Designing a nanobody against the BTB domain of Inhibitor of Bruton tyrosine kinase

The target is the BTB domain of Inhibitor of Bruton tyrosine kinase from Xenopus laevis. The site is a mostly helical surface where aromatic and aliphatic side chains lie among charged ones.

Target sequence: HDVTFQVGTKIFPAHKYILALRCDFFSKLFSSGEINSLDFPEVHQKGEDAAGCDLFVIEKIPPELFSHVLQFIYSDTCDMLL

Starting nanobody: QVQLQESGGGLVQAGDSLRLSCTTSGSPLSNYVMGWFRQAPGEEREFGASINLNGGTTYADSVKGRFTISRDNAKNTVYLQMNSLKAEDTAVYYCAANFADRRSDDILNLYWGQGTQVTVSS

Structure prediction before any mutation:
């Protein structure tokens, strides 16, 4: 894992390359060296977590629905890119 | 864009069952991860249940085994079957939708209905 999302009190470790490859939102988010709050008002970069992963705080979505968003992205069956 | 309308709330006795419905319009239900949340007076809105595009479900511990979320994409309707109701289940129940499209800027956006009151008397 190289990124961690905090959503409410829940922590979601993830992989930037998977998210960026499969999801345009995260492709844009991770291609920026500095987050533009006008383009990403729900996301706040917080440096790194204790394990050295980039840390992002996500607002305005419950962690249970965010979990489904991650599963949706990770369950992509377009296997020719892997 | 998507509009959500809850229905099926009411006054019931402890131990009764009740089924809530959430009808979507303006966009097909099949594009959304759906959830049910509830808010008792003076409390924050809390998670109850969710269902993803493939039918996978997640439940809060307080309702697991008593509540069942389901979806009927052909009818654009999500259901919450609530069994063995308790006084502590009294709340306004809200339907929520999250647009699950990898190409969309909306993947983190959440849409809410107006809520339906459920009152469980002892």
């Amino acid at each position: 894992h190289d990124v961690t999302f905090q959503v409410g009190t829940k922590i979601f470790p993830a992989h930037k390359y998977i998210l960026a490859l499969r999801c345009d939102f995260f492709s844009k988010l991770f291609s920026s060296g500095e987050i533009n709050s006008l383009d990403f008002p729900e996301v706040h970069q917080k440096g790194e977590d204790a394990a050295g992963c980039d840390l992002f705080v996500i607002e305005k979505i419950p962690p249970e629905l965010f979990s489904h968003v991650l599963q949706f992205i990770y369950s992509d069956t377009c296997d020719m890119l892997l | 864009q998507v509009q959500l309308q809850e229905s099926g709330g009411g006054l019931v006795q402890a131990g009764d069952s009740l089924r809530l419905s959430c009808t979507t319009s303006g966009s097909p239900l099949s594009n959304y991860v759906m959830g049910w949340f509830r808010q008792a007076p003076g409390e924050e809105r809390e998670f109850g249940a969710s269902i993803n595009l493939n039918g996978g479900t997640t439940y809060a511990d307080s309702v697991k085994g008593r509540f069942t979320i389901s979806r009927d994409n052909a009818k654009n309707t999500v259901y919450l079957q609530m069994n063995s109701l308790k006084a502590e289940d009294t709340a306004v129940y809200y339907c929520a939708a999250n647009f699950a499209d990898r190409r969309s800027d909306d993947i983190l956006n959440l849409y809410w209905g107006q809520g339906t009151q459920v009152t469980v008397s002892s």

All structures and binding effects here are computed, and only experiments could confirm them. Residues are numbered sequentially along each chain, not by an antibody scheme.

At the start, the binder's CDR3 loop lays Ile107 and Leu108 against the target's Phe25 and nearby hydrophobic residues. CDR1 and CDR2 meet target His68, while framework phenylalanines cover target Pro62, Glu64 and Leu65.

1. Q: What does phenylalanine in place of Asn54, in the binder's CDR2, do? A: It is predicted to be neutral, and the starting design stays. Asn54 has no lasting contact with the target, and the variant cannot be placed reliably enough to tell whether the ring finds one.

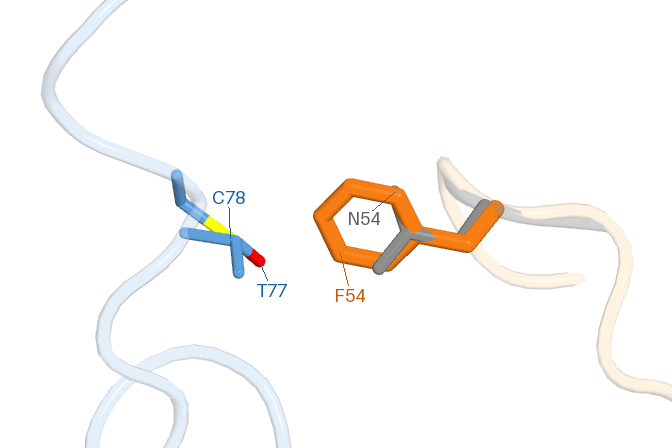
Phenylalanine in place of Asn54 near target Thr77 and Cys78, with the old side chain gray, the new one orange and target residues blue. These views use one predicted model apiece and draw its polar contacts as dashes; the text counts only contacts that most of the models share.

2. Q: What about serine in place of Asn98 with valine in place of Leu108, both in CDR3? A: Predicted affinity falls. Leu108 rests against target Phe25, Glu42, Ile58 and Phe66, whereas Asn98 only grazes the target. The new pose is uncertain. Valine may be too short for that patch, but either change could be responsible.

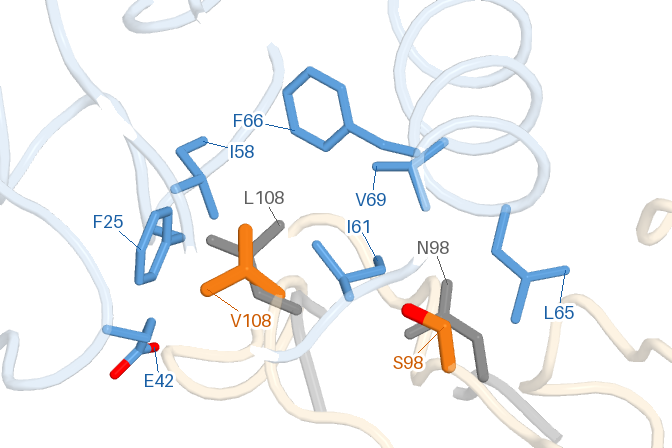
Valine in place of Leu108 and serine in place of Asn98, with target Phe25, Ile61, Phe66 and Val69.

3. Q: How does glutamate in place of Asp105 in CDR3 fare? A: It is predicted to be tolerated, without gain. Asp105 forms a salt bridge with target Lys28. Glutamate keeps the negative charge and might keep the pairing, though no dependable structure shows this.

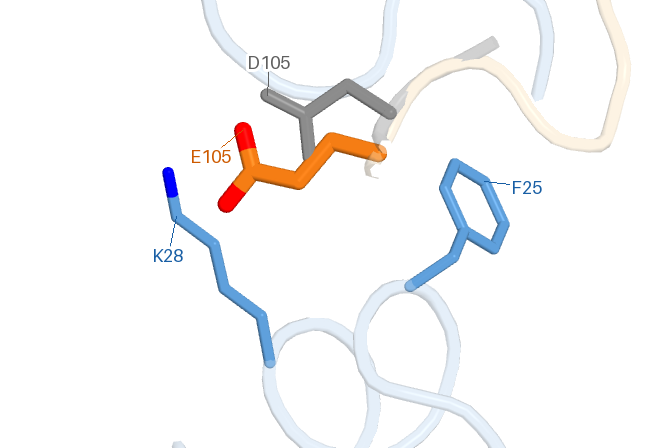
Glutamate in place of Asp105, with target Phe25 and Lys28.

4. Q: What follows from proline in place of Arg103 in CDR3? A: The change is predicted to be damaging. Arg103 only brushes target Asp24 and the variant's placement is unclear, so contacts do not explain the loss. Proline restricts the backbone and may distort the loop.

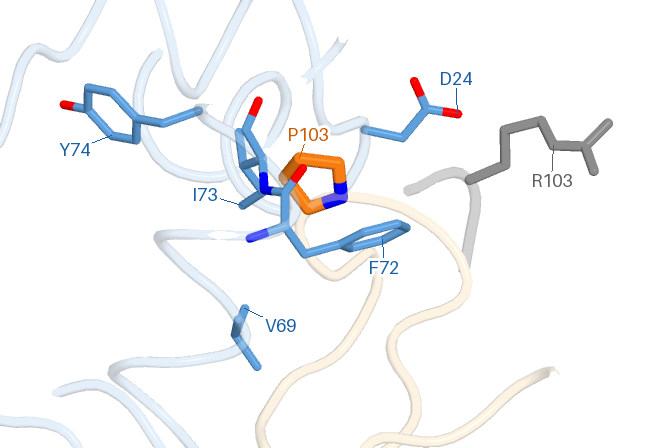
Proline in place of Arg103, laid onto the earlier design's pose, with target Asp24, Phe72 and Ile73.

5. Q: What happens with leucine in place of both Asn52 in CDR2 and Ile107 in CDR3? A: The pair is predicted to be deleterious. Asn52 lightly touches target His68, and Ile107 nestles among target Cys23, Phe25, Val69 and Ile73. The new contacts are uncertain, and the two effects cannot be separated.

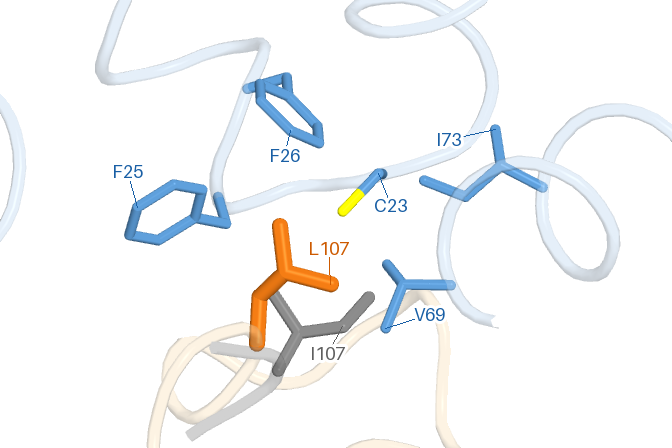
Leucine in place of Ile107, with target Cys23, Phe25, Val69 and Ile73.

6. Q: And threonine in place of Met34 in CDR1, with tyrosine in place of Ala100 in CDR3? A: Predicted affinity holds level. Either residue at 34 skims target Leu65. Tyrosine extends alanine's contact with target Phe72 to Val69 and Ile73, and some packing appears elsewhere. However, binder Arg102 and Ile107 lose packing, which may cancel the gains.

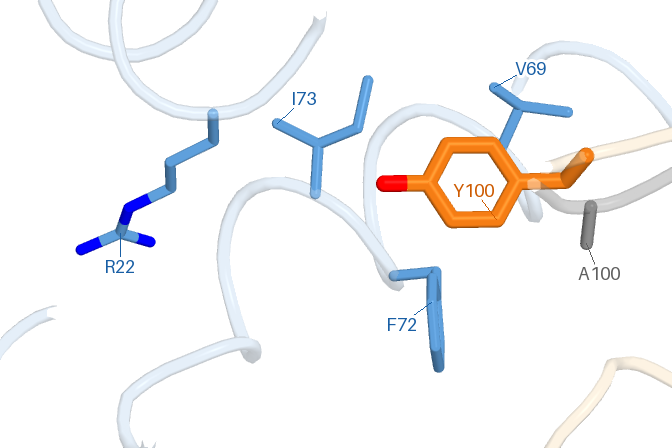
Tyrosine in place of Ala100, with target Arg22, Val69, Phe72 and Ile73.

7. Q: What does tyrosine in place of Ile51 in CDR2 do? A: It is predicted to be neutral. Neither side chain engages the target steadily, which probably explains the indifference.

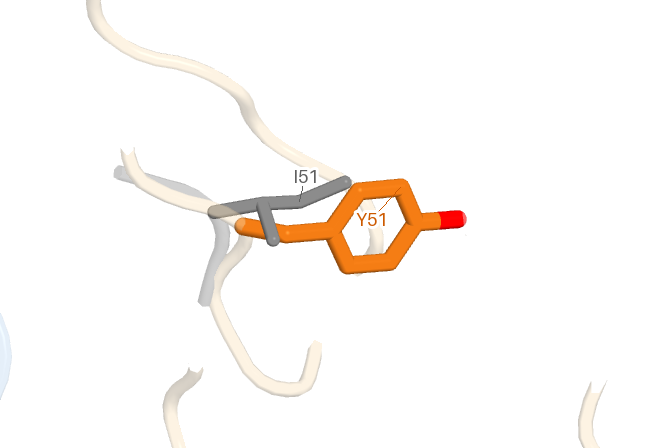
Tyrosine in place of Ile51, with no target residue close enough to draw.

8. Q: How does tyrosine in place of Ala100 fare alone? A: Predicted affinity is about unchanged. The ring again reaches target Val69, Phe72 and Ile73. Binder Arg102 stops packing against target Arg22 and Phe72, and binder Ile107 trades target Val69 for Phe26. Tyrosine seems to take over surface that its neighbours already cover.

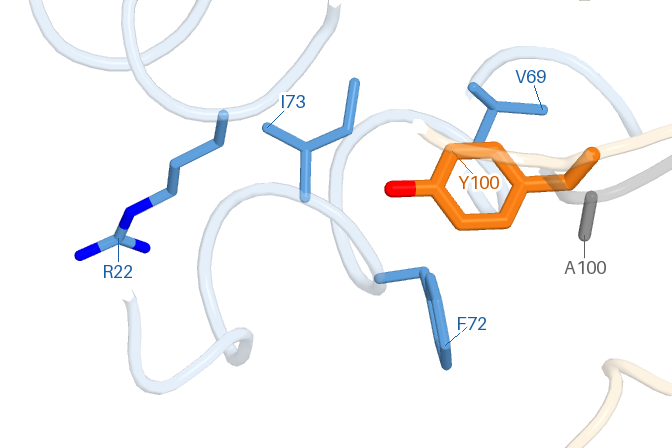
Tyrosine in place of Ala100, beside target Arg22, Val69, Phe72 and Ile73.

9. Q: What about isoleucine in place of Arg102 in CDR3? A: It is predicted to be tolerated, and the starting design remains the best design so far. Arg102 lies against target Arg22, Phe72 and Asp76 and hydrogen-bonds to the backbones of Asp24 and Phe72. The Asp24 bond uses the binder's main chain, so isoleucine could retain it, although its pose is unresolved.

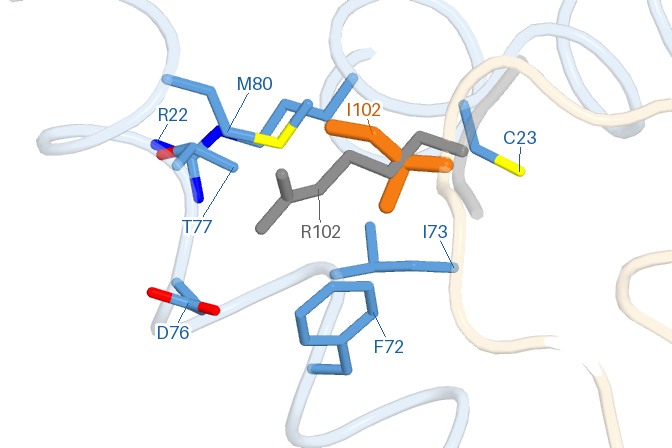
Isoleucine in place of Arg102, with target Arg22, Phe72 and Asp76.

10. Q: What follows from arginine in place of Asn109 in CDR3? A: Predicted affinity rises sharply, making this the best design so far. Asparagine has no stable partner, whereas arginine hydrogen-bonds to the backbone of target Asp39 and lies against Phe40. Binder Asp105 gains target Leu38, and binder Leu108 exchanges target Glu42 and Ile58 for Phe40. The long hydrogen-bond donor appears to bring this target loop into the interface.

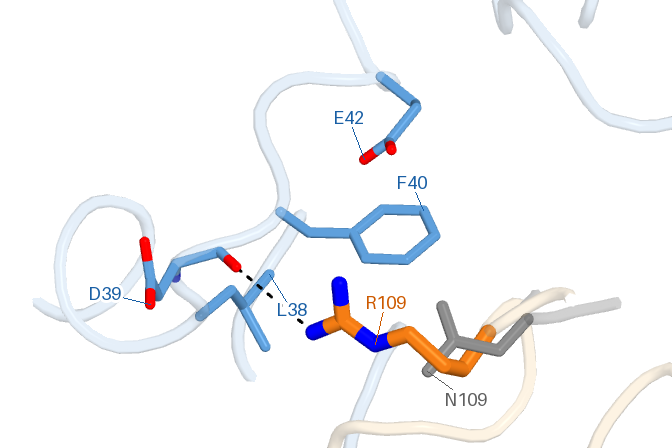
Arginine in place of Asn109, with target Leu38, Asp39, Phe40 and Glu42.

11. Q: With Arg109 kept, what comes of asparagine in place of Thr57 in CDR2 and phenylalanine in place of Arg102? A: The pair is predicted to be severely damaging. Thr57 makes no steady contact, but Arg102 now forms salt bridges with target Asp76 and Asp79. The variant has no trustworthy pose. Lost charge or ring bulk may matter, yet uncharged isoleucine is tolerated in the starting design, and the change at 57 may contribute.

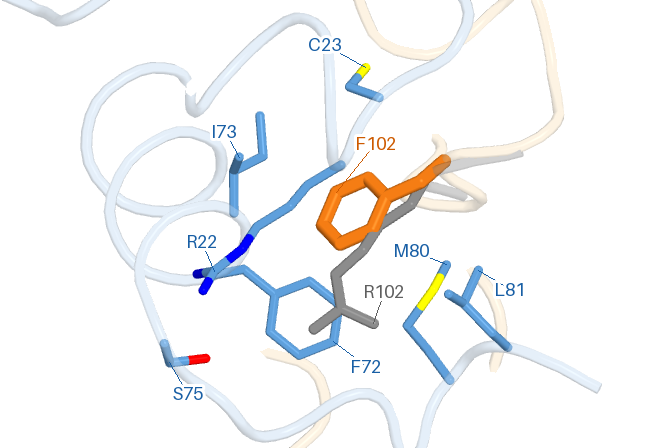
Phenylalanine in place of Arg102, with target Arg22, Cys23, Phe72 and Ile73.

12. Q: What does leucine in place of Asn98 do? A: It is predicted to be beneficial and is carried forward. Asparagine here touches target Leu65, while leucine spans Ile61, Leu65 and Val69. A nonpolar side chain likely suits this aliphatic patch better than an amide, enough to outweigh the loss of binder Ala100's packing and Arg102's hydrogen bond with target Phe72.

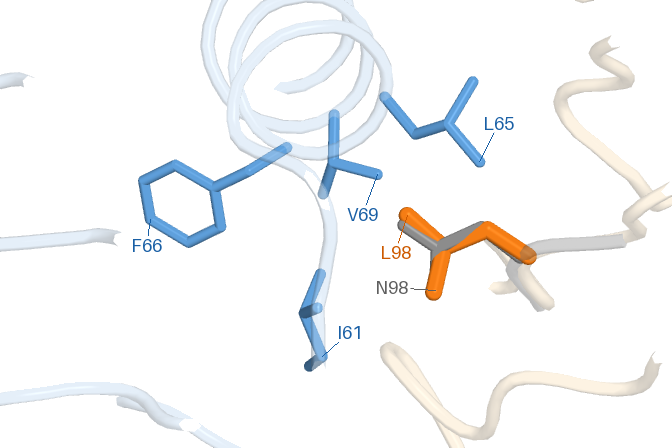
Leucine in place of Asn98, with target Ile61, Leu65, Phe66 and Val69.

13. Q: How does leucine in place of Ile107 fare alone? A: Predicted affinity rises, and the change is kept. By now Ile107 rests only on target Phe25, whereas leucine also reaches Cys23, Phe26 and Val69. Branching farther from the backbone may fit this hydrophobic cluster better. The loss in variant 5 could therefore reflect Leu52 or the different surrounding sequence.

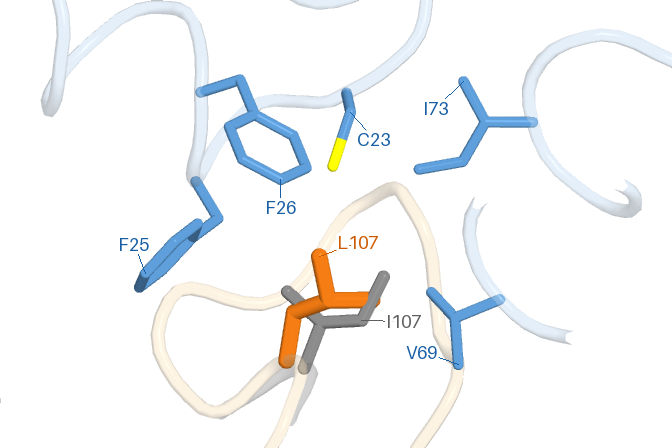
Leucine in place of Ile107, with target Cys23, Phe25, Phe26 and Val69.

14. Q: What about glutamate in place of Arg109? A: It is predicted to be deleterious, so arginine stays. Arginine's backbone bond to target Asp39, packing against Phe40 and salt bridge to Glu42 in this design all vanish. Binder Asp105 and Leu108 also lose target Leu38 and Phe40, respectively. This acidic stretch plausibly repels another negative charge.

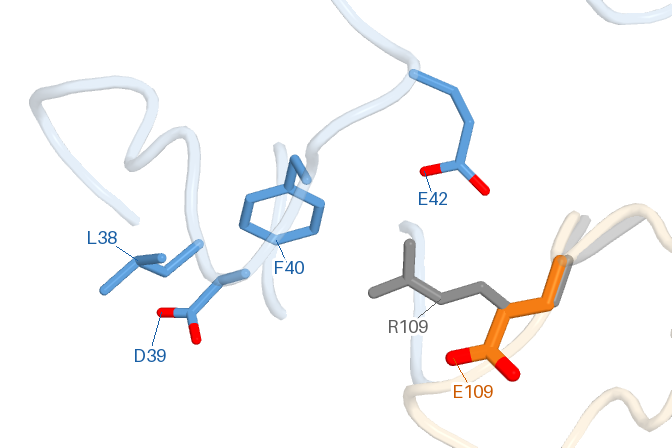
Glutamate in place of Arg109, with target Leu38, Asp39, Phe40 and Glu42.

15. Q: What happens with phenylalanine in place of Asn54, plus arginine in place of Asp106 in CDR3? A: The pair is predicted to be advantageous, and both join the best design so far. Neither original residue holds a steady contact. Phe54 now settles against target Phe72 and Leu81, while Arg106 just grazes target Leu38. Hydrophobic burial may help, as may reversing a negative charge near the acidic loop. Neither earns sole credit, especially as Phe54 alone is neutral in variant 1.

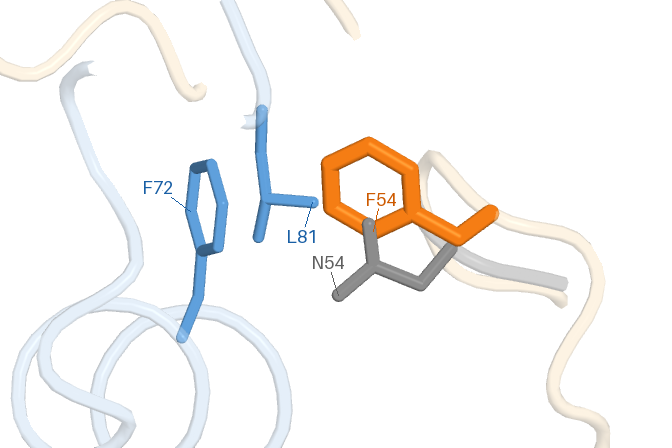
Phenylalanine in place of Asn54, with target Phe72 and Leu81.

16. Q: And tyrosine in place of Phe54? A: Predicted affinity barely moves, so phenylalanine stays. Tyrosine keeps target Phe72 and swaps Leu81 for Cys78, while binder Ala100 regains target Phe72. The shared ring appears to do similar work, with no evident benefit from the hydroxyl.

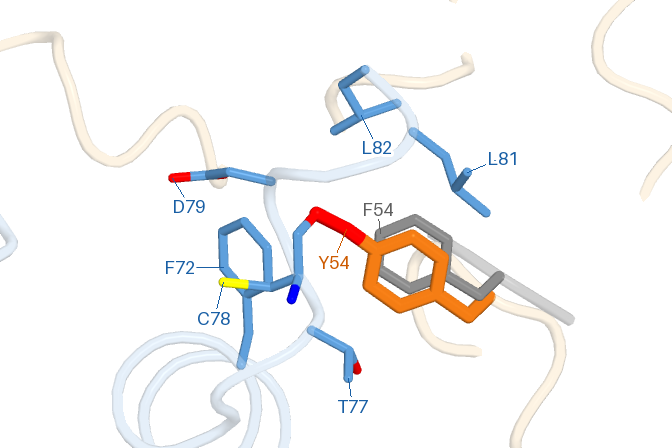
Tyrosine in place of Phe54, with target Phe72, Cys78 and Leu81.

The overall best is variant 15, with far higher predicted affinity than the start and a confidently modelled interface. It carries Phe54, Leu98, Arg106, Leu107 and Arg109.

Final sequence: QVQLQESGGGLVQAGDSLRLSCTTSGSPLSNYVMGWFRQAPGEEREFGASINLFGGTTYADSVKGRFTISRDNAKNTVYLQMNSLKAEDTAVYYCAALFADRRSDRLLRLYWGQGTQVTVSS

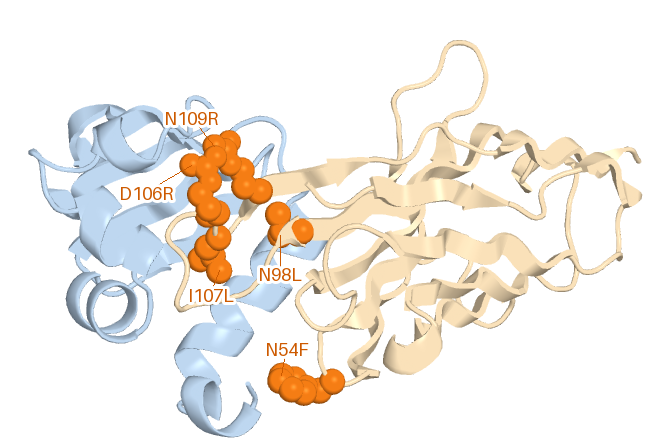
The whole final complex, with the target pale blue, the binder pale orange and side chains that differ from the start as orange spheres.

The predictions favor a hydrophobic CDR3 core, with leucine at binder position 98 against target Ile61, Leu65 and Val69, and leucines at 107 and 108 around target Phe25. They strongly favor arginine at 109, reaching target Asp39 and Phe40. An aromatic ring at 54 beside target Phe72 is favored in company with Arg106. Binder Val33, Phe37, Phe47, Ser50 and Leu110 provide untested support along the target from Pro62 to His68. Binder Arg102 pairs backbones with target Asp24, and position 105, facing target Lys28, accepts either acidic residue.

The predictions disfavor glutamate at 109 and proline at 103. Three pairs are also best avoided, though their members cannot be blamed individually: Ser98 with Val108, Leu52 with Leu107, and especially Asn57 with Phe102. Added bulk at 51 or 100 brings no predicted gain.